# Fitting a nanobody to an MmcQ/YjbR family protein

A surface crowded with charges is hard to bind, because each polar group that gives up water needs a new partner. This site on an MmcQ/YjbR family DNA-binding protein from Actinomycetes mixes charged and nonpolar side chains across its strands and adjoining loops.

Target sequence: MDEQQLQQVAHDTATALPGVTFEHRTNPNWETYKVAGKVFLLMTDLPGHAVVTVKADPRDAVALREQYEEISAGYHTDKRHWVSAAAGPGIDDTLIRGLVTDSYGLVVDKLPKTARPTTTPSDTGRTS

Starting nanobody (VHH): EVQLVESGGGLVQAGGSLRLSCVASGIDLYDSLLAWYRQPPGNERDWVATIADPSQSYADSVKGRFTVSRDNAKNTLYLQMNSLEPEDTATYYCWDIDNDIWGQGTLVTVSS

Modelled complex:
Amino acid sequence: MDEQQLQQVAHDTATALPGVTFEHRTNPNWETYKVAGKVFLLMTDLPGHAVVTVKADPRDAVALREQYEEISAGYHTDKRHWVSAAAGPGIDDTLIRGLVTDSYGLVVDKLPKTARPTTTPSDTGRTS
Amino acid sequence: EVQLVESGGGLVQAGGSLRLSCVASGIDLYDSLLAWYRQPPGNERDWVATIADPSQSYADSVKGRFTVSRDNAKNTLYLQMNSLEPEDTATYYCWDIDNDIWGQGTLVTVSS
């Protein structure tokens, strides 16, 4: 997987999820993806190459770093709860989609019920 | 409504010390992933330090001289800067990464 594919797969996965907003910042150069105001995906090329940084359960974070050379401790974040993926031959679309989706789920699971995004695009999710 | 406000910047001689503060209002900093960045004159913002209890991390250029900490009771992030050098001259910003909120900055000028 090359750097352009890495960033595009992460972006497309994130923006397809319910209630996602994102901002491009130019100083520093960060892409931040949020659900209910909480970040679940960060992208940058500040280390001189593209990295995709997501939340992970601490056990999964350790396992991912051990299994994949392309996965390291979260770039300028917390190494217990965040991992960074770089481009390389050991990772693919399926892995990146899973990392982004799992991070989104971790953030949503910690939100109050009233702050969680709805599953229907045109409805506020009015269920009693 | 949510704001981060930095303070404690100023003019200091090389070798001196300053402590910067970042006070949050409208949001609780408890358990947040927090960072300090700095923007030298004519340059882009560079990473300085990140804190996520119990761990901290630092840029190589400040390691051993700067210490990031927080006081949850005061809803405040700190940066203790020791052995300051002219190249530390910058506007310093705090970033609440989880909430994606930046402060407006405080200027530090280190004279020789």
């Amino acid at each position: 997987m090359d750097e352009q594919q890495l960033q595009q797969v992460a972006h497309d996965t994130a923006t397809a999820l319910p209630g996602v907003t994102f901002e491009h910042r130019t100083n520093p150069n960060w892409e931040t993806y949020k659900v209910a105001g909480k970040v679940f995906l960060l992208m940058t090329d500040l280390p001189g190459h593209a990295v995709v940084t997501v939340k992970a359960d601490p056990r999964d974070a350790v396992a991912l770093r051990e299994q994949y050379e392309e996965i390291s401790a979260g770039y300028h974040t917390d190494k217990r709860h965040w991992v960074s993926a770089a481009a390389g031959p050991g990772i693919d679309d399926t892995l990146i989609r899973g990392l982004v989706t799992d991070s989104y789920g971790l953030v949503v699971d910690k939100l109050p019920k009233t702050a969680r995004p709805t599953t229907t695009p045109s409805d506020t999710g009015r269920t009693s | 409504e949510v704001q981060l406000v930095e303070s404690g910047g100023g003019l200091v001689q090389a070798g001196g010390s300053l402590r910067l503060s970042c006070v949050a209002s409208g949001i609780d900093l408890y358990d947040s992933l927090l960072a300090w960045y700095r923007q030298p004159p004519g340059n882009e913002r560079d990473w300085v330090a990140t804190i996520a209890d119990p761990s901290q991390s630092y840029a190589d250029s400040v390691k051993g001289r700067f210490t990031v900490s927080r006081d949850n009771a005061k809803n405040t992030l700190y940066l203790q800067m020791n052995s300051l050098e002219p190249e530390d001259t910058a506007t310093y910003y705090c970033w609440d990464i989880d909430n994606d909120i930046w402060g407006q900055g405080t200027l530090v000028t280190v004279s020789s």

All structures and outcomes here come from computational prediction, with no assay behind them. Numbering is sequential along each chain rather than by an antibody scheme. Every mutation is made in the binder, on the best design so far, called the incumbent.

## 1. D100N

D100 in CDR3 forms salt bridges with target R25 and K34 and a hydrogen bond with T32, but lies near the like charge of target E23. D100N has essentially no predicted effect on binding, and the starting design stays. N100 hydrogen-bonds to target E23 and rests against R25. Relief from repulsion may offset the lost salt bridges, although contacts also shift elsewhere.

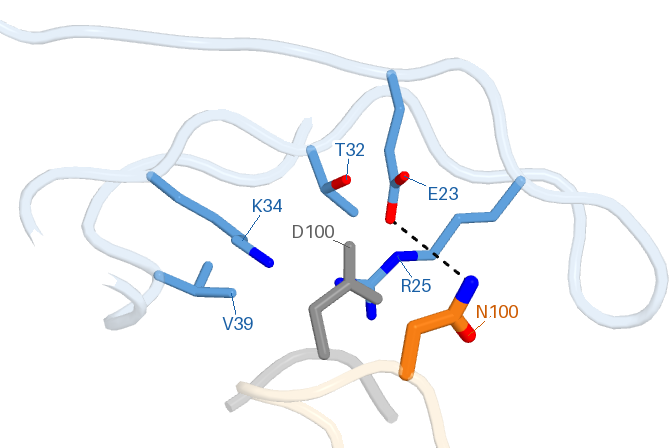
D100N, with the old side chain in gray, the new one in orange, and target E23, R25, T32, K34 and V39 in blue. These views use one predicted model apiece and draw its polar contacts as dashes; the text follows the consensus of the predictions, so the two can differ.

## 2. S57D

S57 in CDR2 has no steady partner on the target. The S57D design is predicted to associate more readily than the incumbent and replaces it. D57 forms a salt bridge with target K79, and this added charge pair probably explains the gain.

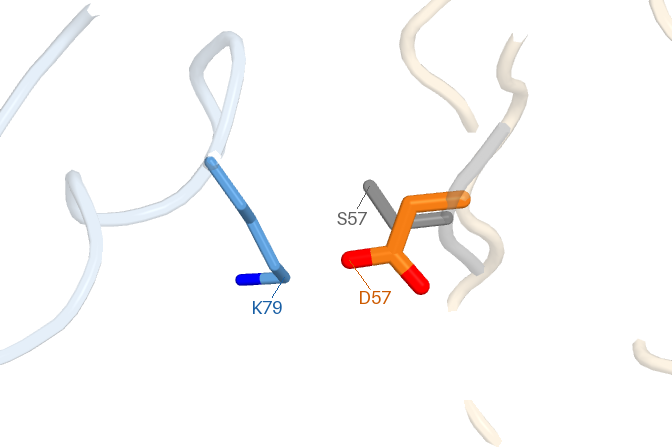
S57D beside target K79.

## 3. N99W

N99 in CDR3 lies against target K38 and hydrogen-bonds to it. Predicted affinity is maintained after N99W, which is not carried forward. The indole covers target G37 and K38, apparently a fair exchange for the hydrogen bond.

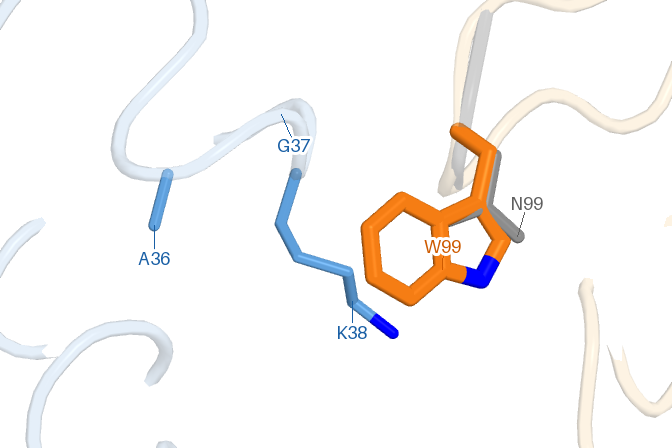
N99W with target A36, G37 and K38.

## 4. T50D, D57F and I97T

T50 in CDR2 hydrogen-bonds to the backbone of target H76, D57 pairs with target K79, and I97 in CDR3 grazes target V39, L42 and H76. After these mutations, modelled binding is greatly reduced.

D50 loses the hydrogen bond, F57 meets target K79 without a charge to offer, and T97 touches target W82. The hydrogen bond from binder framework Y37 to target W30 also disappears. The lost polar contacts are a likely cause, but no single mutation can be blamed.

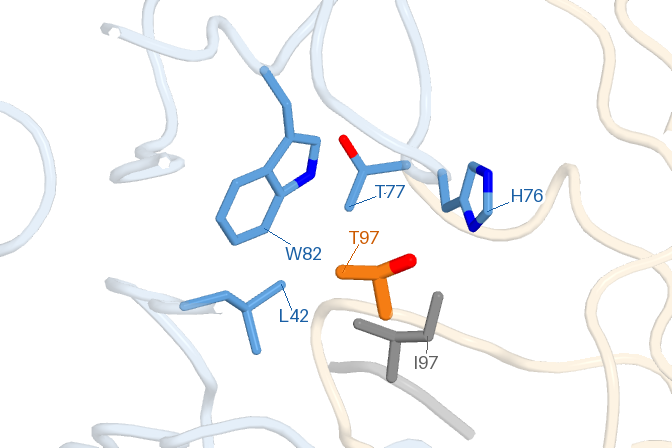
I97T with target L42, H76, T77 and W82.

## 5. D57G and I97L

These mutations replace the partner of target K79 and the isoleucine that skims target V39, L42 and H76. Predicted binding deteriorates sharply versus the incumbent. L97 nestles against target V39, L42, T77 and W82, but G57 makes no steady contact and binder Y37 loses its hydrogen bond. The extra packing seems unable to repay those losses.

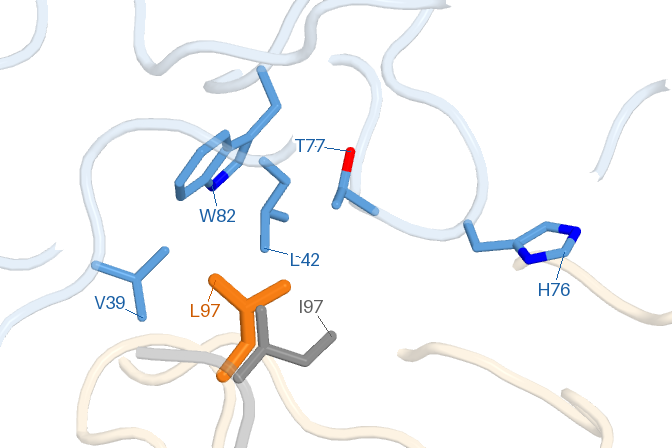
I97L with target V39, L42, H76, T77 and W82.

## 6. D57Q, W95L and N99D

D57 pairs with target K79, W95 in CDR3 lies against target W30 and L42, and N99 hydrogen-bonds to target K38. Carrying the three mutations, the binder is expected to attach far less firmly. No reliable binding geometry emerges, so removal of a charge pair and a broad aromatic surface is only a plausible explanation.

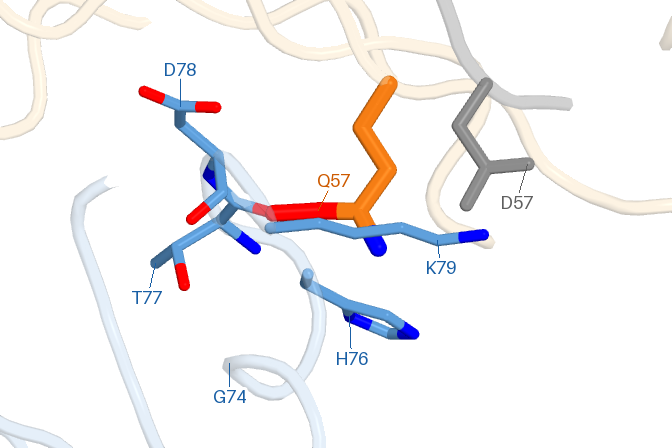
D57Q with target G74, H76, T77, D78 and K79.

## 7. L33E, D98G and D100G

L33 in CDR1 rests on target T77, D78 and W82. D98 in CDR3 pairs with target K55 and shares a backbone hydrogen bond with target V39, while D100 bridges target R25 and K34. The combination is computed to be strongly unfavorable.

E33 picks up target K55 but sits near the like charge of target D78. The backbone bond survives at G98, yet neither glycine can form a salt bridge, and binder Y37 and R45 lose hydrogen bonds. Lost charge pairs and a floppier CDR3 may both contribute.

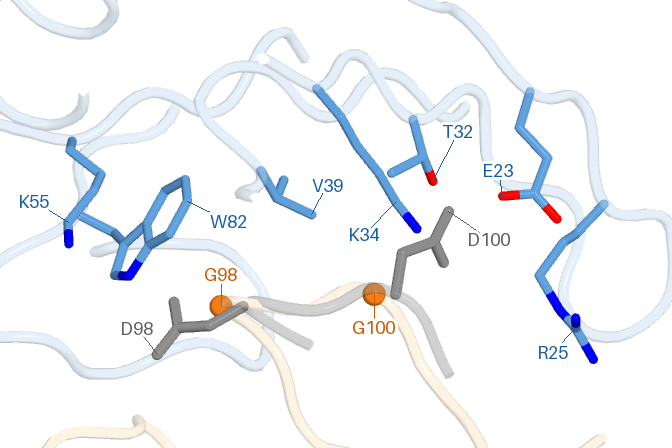
D100G and D98G with target E23, R25, T32, K34, V39, K55 and W82.

## 8. L33K and D98A

L33 contacts target T77, D78 and W82, and D98 engages target V39 and K55. This design is predicted to associate much less readily than the incumbent. Its placement is uncertain, but removing an acid and adding a lysine near target K55 could turn attraction into repulsion.

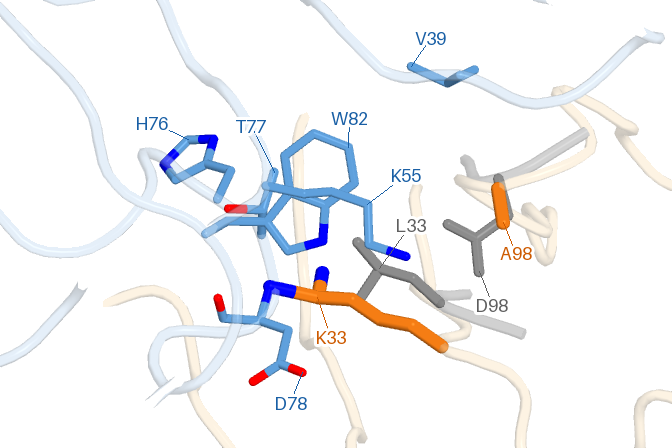
L33K and D98A with target V39, K55, H76, T77, D78 and W82.

## 9. D98K

Here D98, the salt-bridge partner of target K55, changes alone. Predicted affinity decreases steeply. No dependable contacts can be read, but charge reversal beside a target lysine is the likely cause.

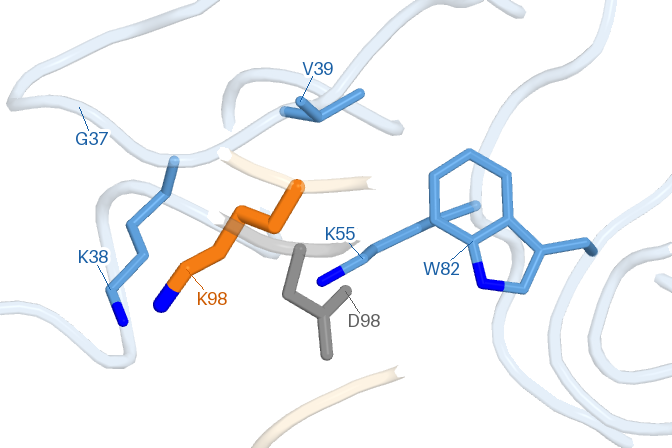
The D98K design laid onto the incumbent's pose, with target G37, K38, V39, K55 and W82.

## 10. L33W, S55N and D100E

L33 sits against target T77, D78 and W82, S55 in CDR2 brushes target D78, and D100 pairs with target R25 and K34. Modelled binding is greatly reduced by these mutations. The binder finds no well-defined position, so contacts offer no explanation. All three side chains grow, which makes crowding one possibility.

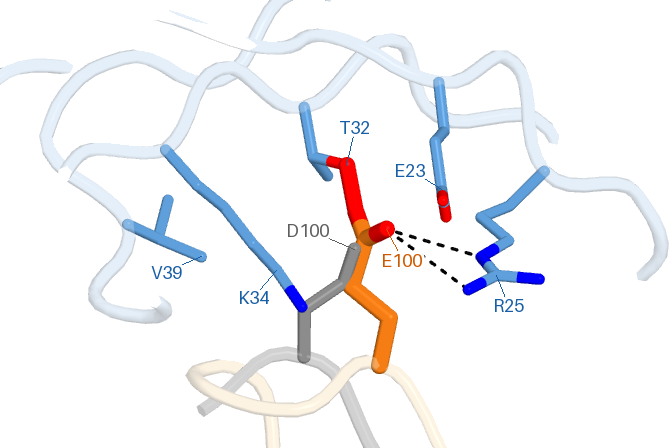
D100E with target E23, R25, T32, K34 and V39.

## 11. D98F

An aromatic ring replaces the carboxylate that pairs with target K55. Predicted binding deteriorates severely, leaving no trustworthy geometry. Since neutral phenylalanine fares poorly just as lysine does, losing the acid probably matters in itself, although bulk may also count.

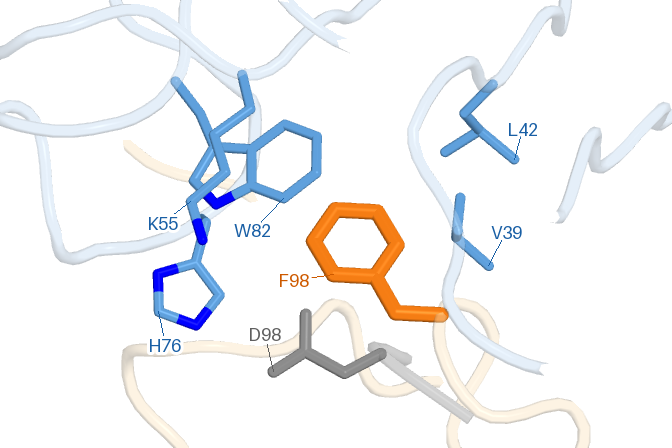
D98F with target V39, L42, K55, H76 and W82.

## 12. P54G and D98E

P54 in CDR2 has no steady target contact, while D98 holds target V39 and K55. With both mutations the binder is expected to attach more firmly, and they join S57D in the new incumbent.

E98 keeps the backbone bond and salt bridge, and its longer side chain also reaches target W82. G54 makes no steady contact but may let CDR2 relax. Either change could supply the gain.

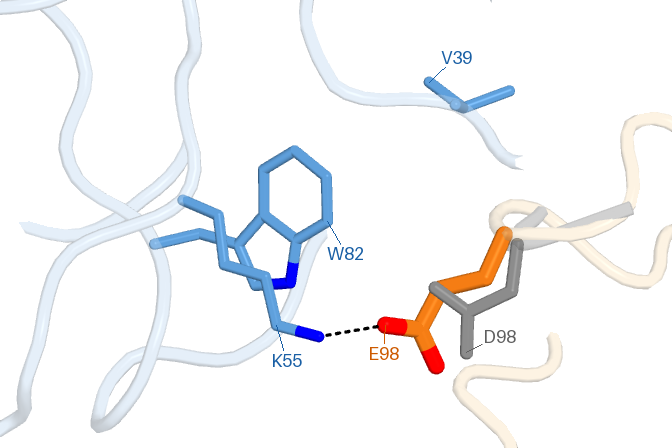
D98E with target V39, K55 and W82.

## 13. A52G, E98D and N99W

A52 in CDR2 touches target D78, E98 engages target V39, K55 and W82, and N99 hydrogen-bonds to target K38. Together the mutations have no clear predicted effect, and the incumbent stays.

G52 eases off target D78, which gains a hydrogen bond from binder S55. D98 keeps the salt bridge but loses target W82, and W99 covers target G37 and K38. Either small effects cancel or the length of the acid matters little.

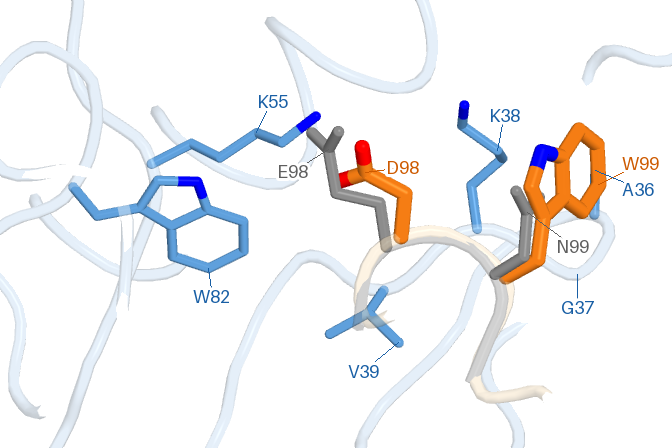
E98D and N99W with target A36, G37, K38, V39, K55 and W82.

## 14. D57E, I97W and D100N

In this incumbent, D57 lies against target K79, I97 touches target L42, and D100 bridges target R25 and K34. The design is predicted to associate far less readily.

E57 contacts target D78 and K79, N100 trades its salt bridges for a hydrogen bond to target E23, and W97 spreads over target W30, L42, H76 and T77. Binder Y37 loses its bond to target W30. D100N alone is neutral in the starting design, so the bulky indole may be displacing its neighbors, though its effect is not isolated.

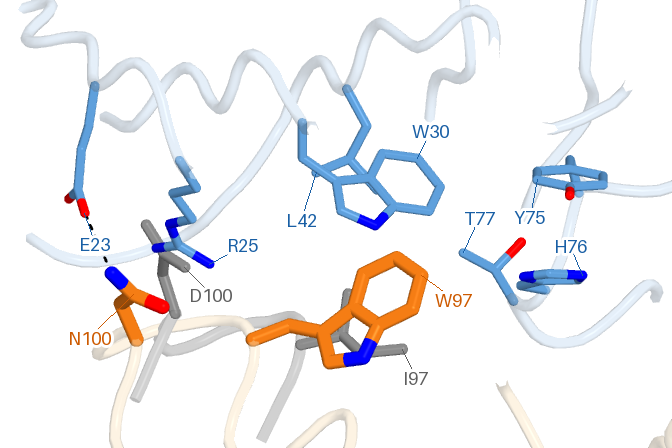
I97W and D100N with target E23, R25, W30, L42, Y75, H76 and T77.

## 15. L33R and W95Y

L33 rests on target T77, D78 and W82, and W95 spans target W30 and L42. Predicted affinity decreases relative to the incumbent. R33 gains a salt bridge to target D78 and a hydrogen bond to target H81 but leaves W82. Y95 misses target L42, and the hydrogen bond from binder Y37 is lost. The new polar contacts apparently fail to cover these losses.

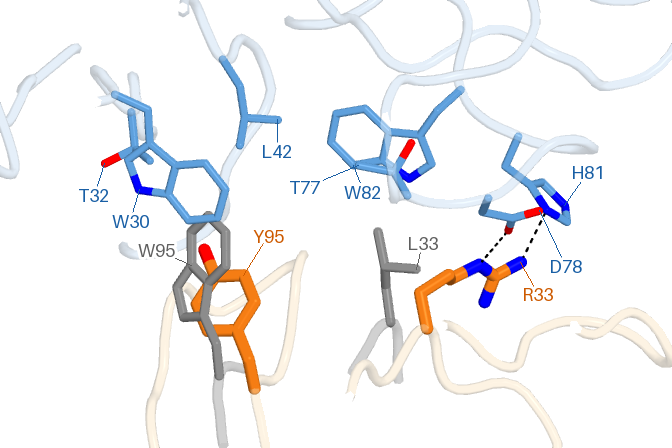
L33R and W95Y with target W30, T32, L42, T77, D78, H81 and W82.

## 16. L33T and N99W

L33 touches target T77, D78 and W82, while N99 hydrogen-bonds to target K38. Following these mutations, modelled binding is reduced.

T33 hydrogen-bonds to target W82, and W99 lies over target G37 and K38. Binder W95 and I97 come away from target L42, and Y37 again loses its hydrogen bond. N99W alone is neutral in design 3, which points to T33 in this setting or to the pairing.

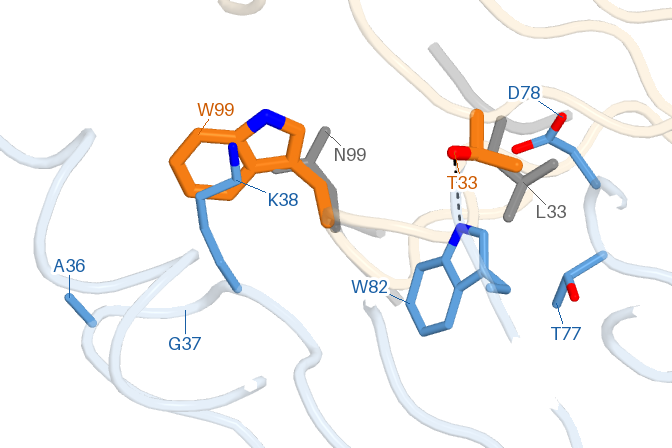
L33T and N99W with target A36, G37, K38, T77, D78 and W82.

## 17. L33T, A52G and S55G

All three positions face target D78: L33 and A52 lie against it, and S55 only brushes it. Predicted binding improves, and this design becomes the incumbent.

T33 now rests on target T77 and D78, while both glycines make only glancing contact. The unchanged binder D53 gains hydrogen bonds to target D78 and H81. A trimmer, more flexible CDR2 may settle better against this target loop, which could explain why L33T fares differently here than in design 16.

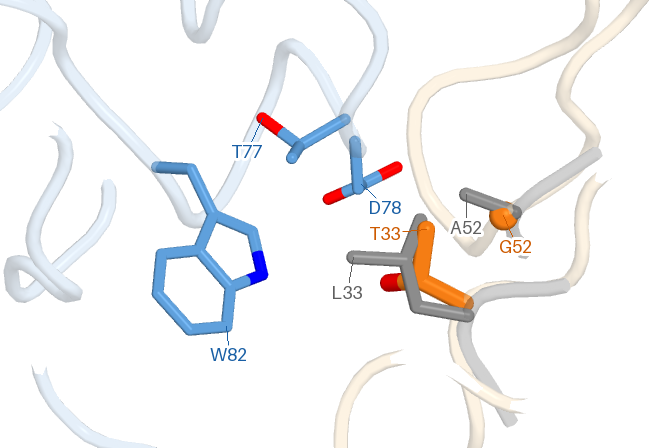
L33T and A52G with target T77, D78 and W82.

## What the predictions favor

Design 17 is the best overall, with predicted binding far better than that of the start. It carries L33T, A52G, P54G, S55G, S57D and D98E.

Final sequence: EVQLVESGGGLVQAGGSLRLSCVASGIDLYDSTLAWYRQPPGNERDWVATIGDGGQDYADSVKGRFTVSRDNAKNTLYLQMNSLEPEDTATYYCWDIENDIWGQGTLVTVSS

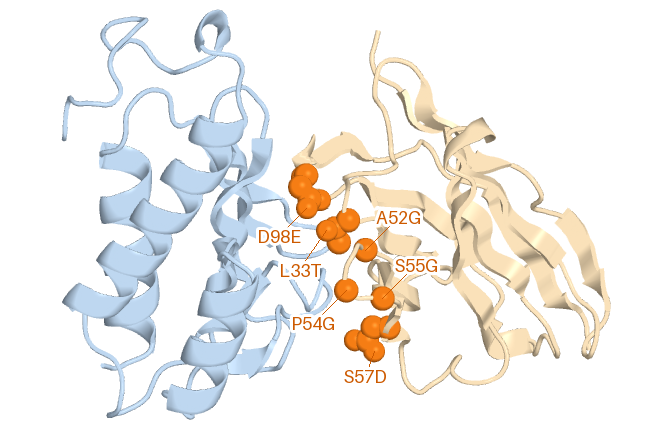
The whole final complex, with the target in pale blue, the binder in pale orange, and side chains that differ from the start as orange spheres.

The predictions favor acids placed opposite the target's basic residues. The clearest cases are aspartate or glutamate at binder position 98 for target K55, and aspartate at 57 for target K79. In the final complex D53 also pairs with target R80, and D100 with target R25 and K34. As single mutations, asparagine at 100 and tryptophan at 99 are tolerated without benefit.

Around these charges, the favored designs keep W95 against target W30 and L42, isoleucine at 97, and T50 bonded to the backbone of target H76. Binder framework residues Y37, R45, W47 and W102 add support, and the Y37 bond to target W30 is missing from every poorer design with readable contacts. Glycines at 52, 54 and 55 suit the loop around target D78, as does threonine at 33 alongside them, although this evidence comes only from combinations.

The predictions argue most directly against a basic or aromatic residue at 98. Less certainly, because the mutations come in groups, they disfavor charged or bulky residues at 33, smaller ones at 95, and replacing D57 or I97.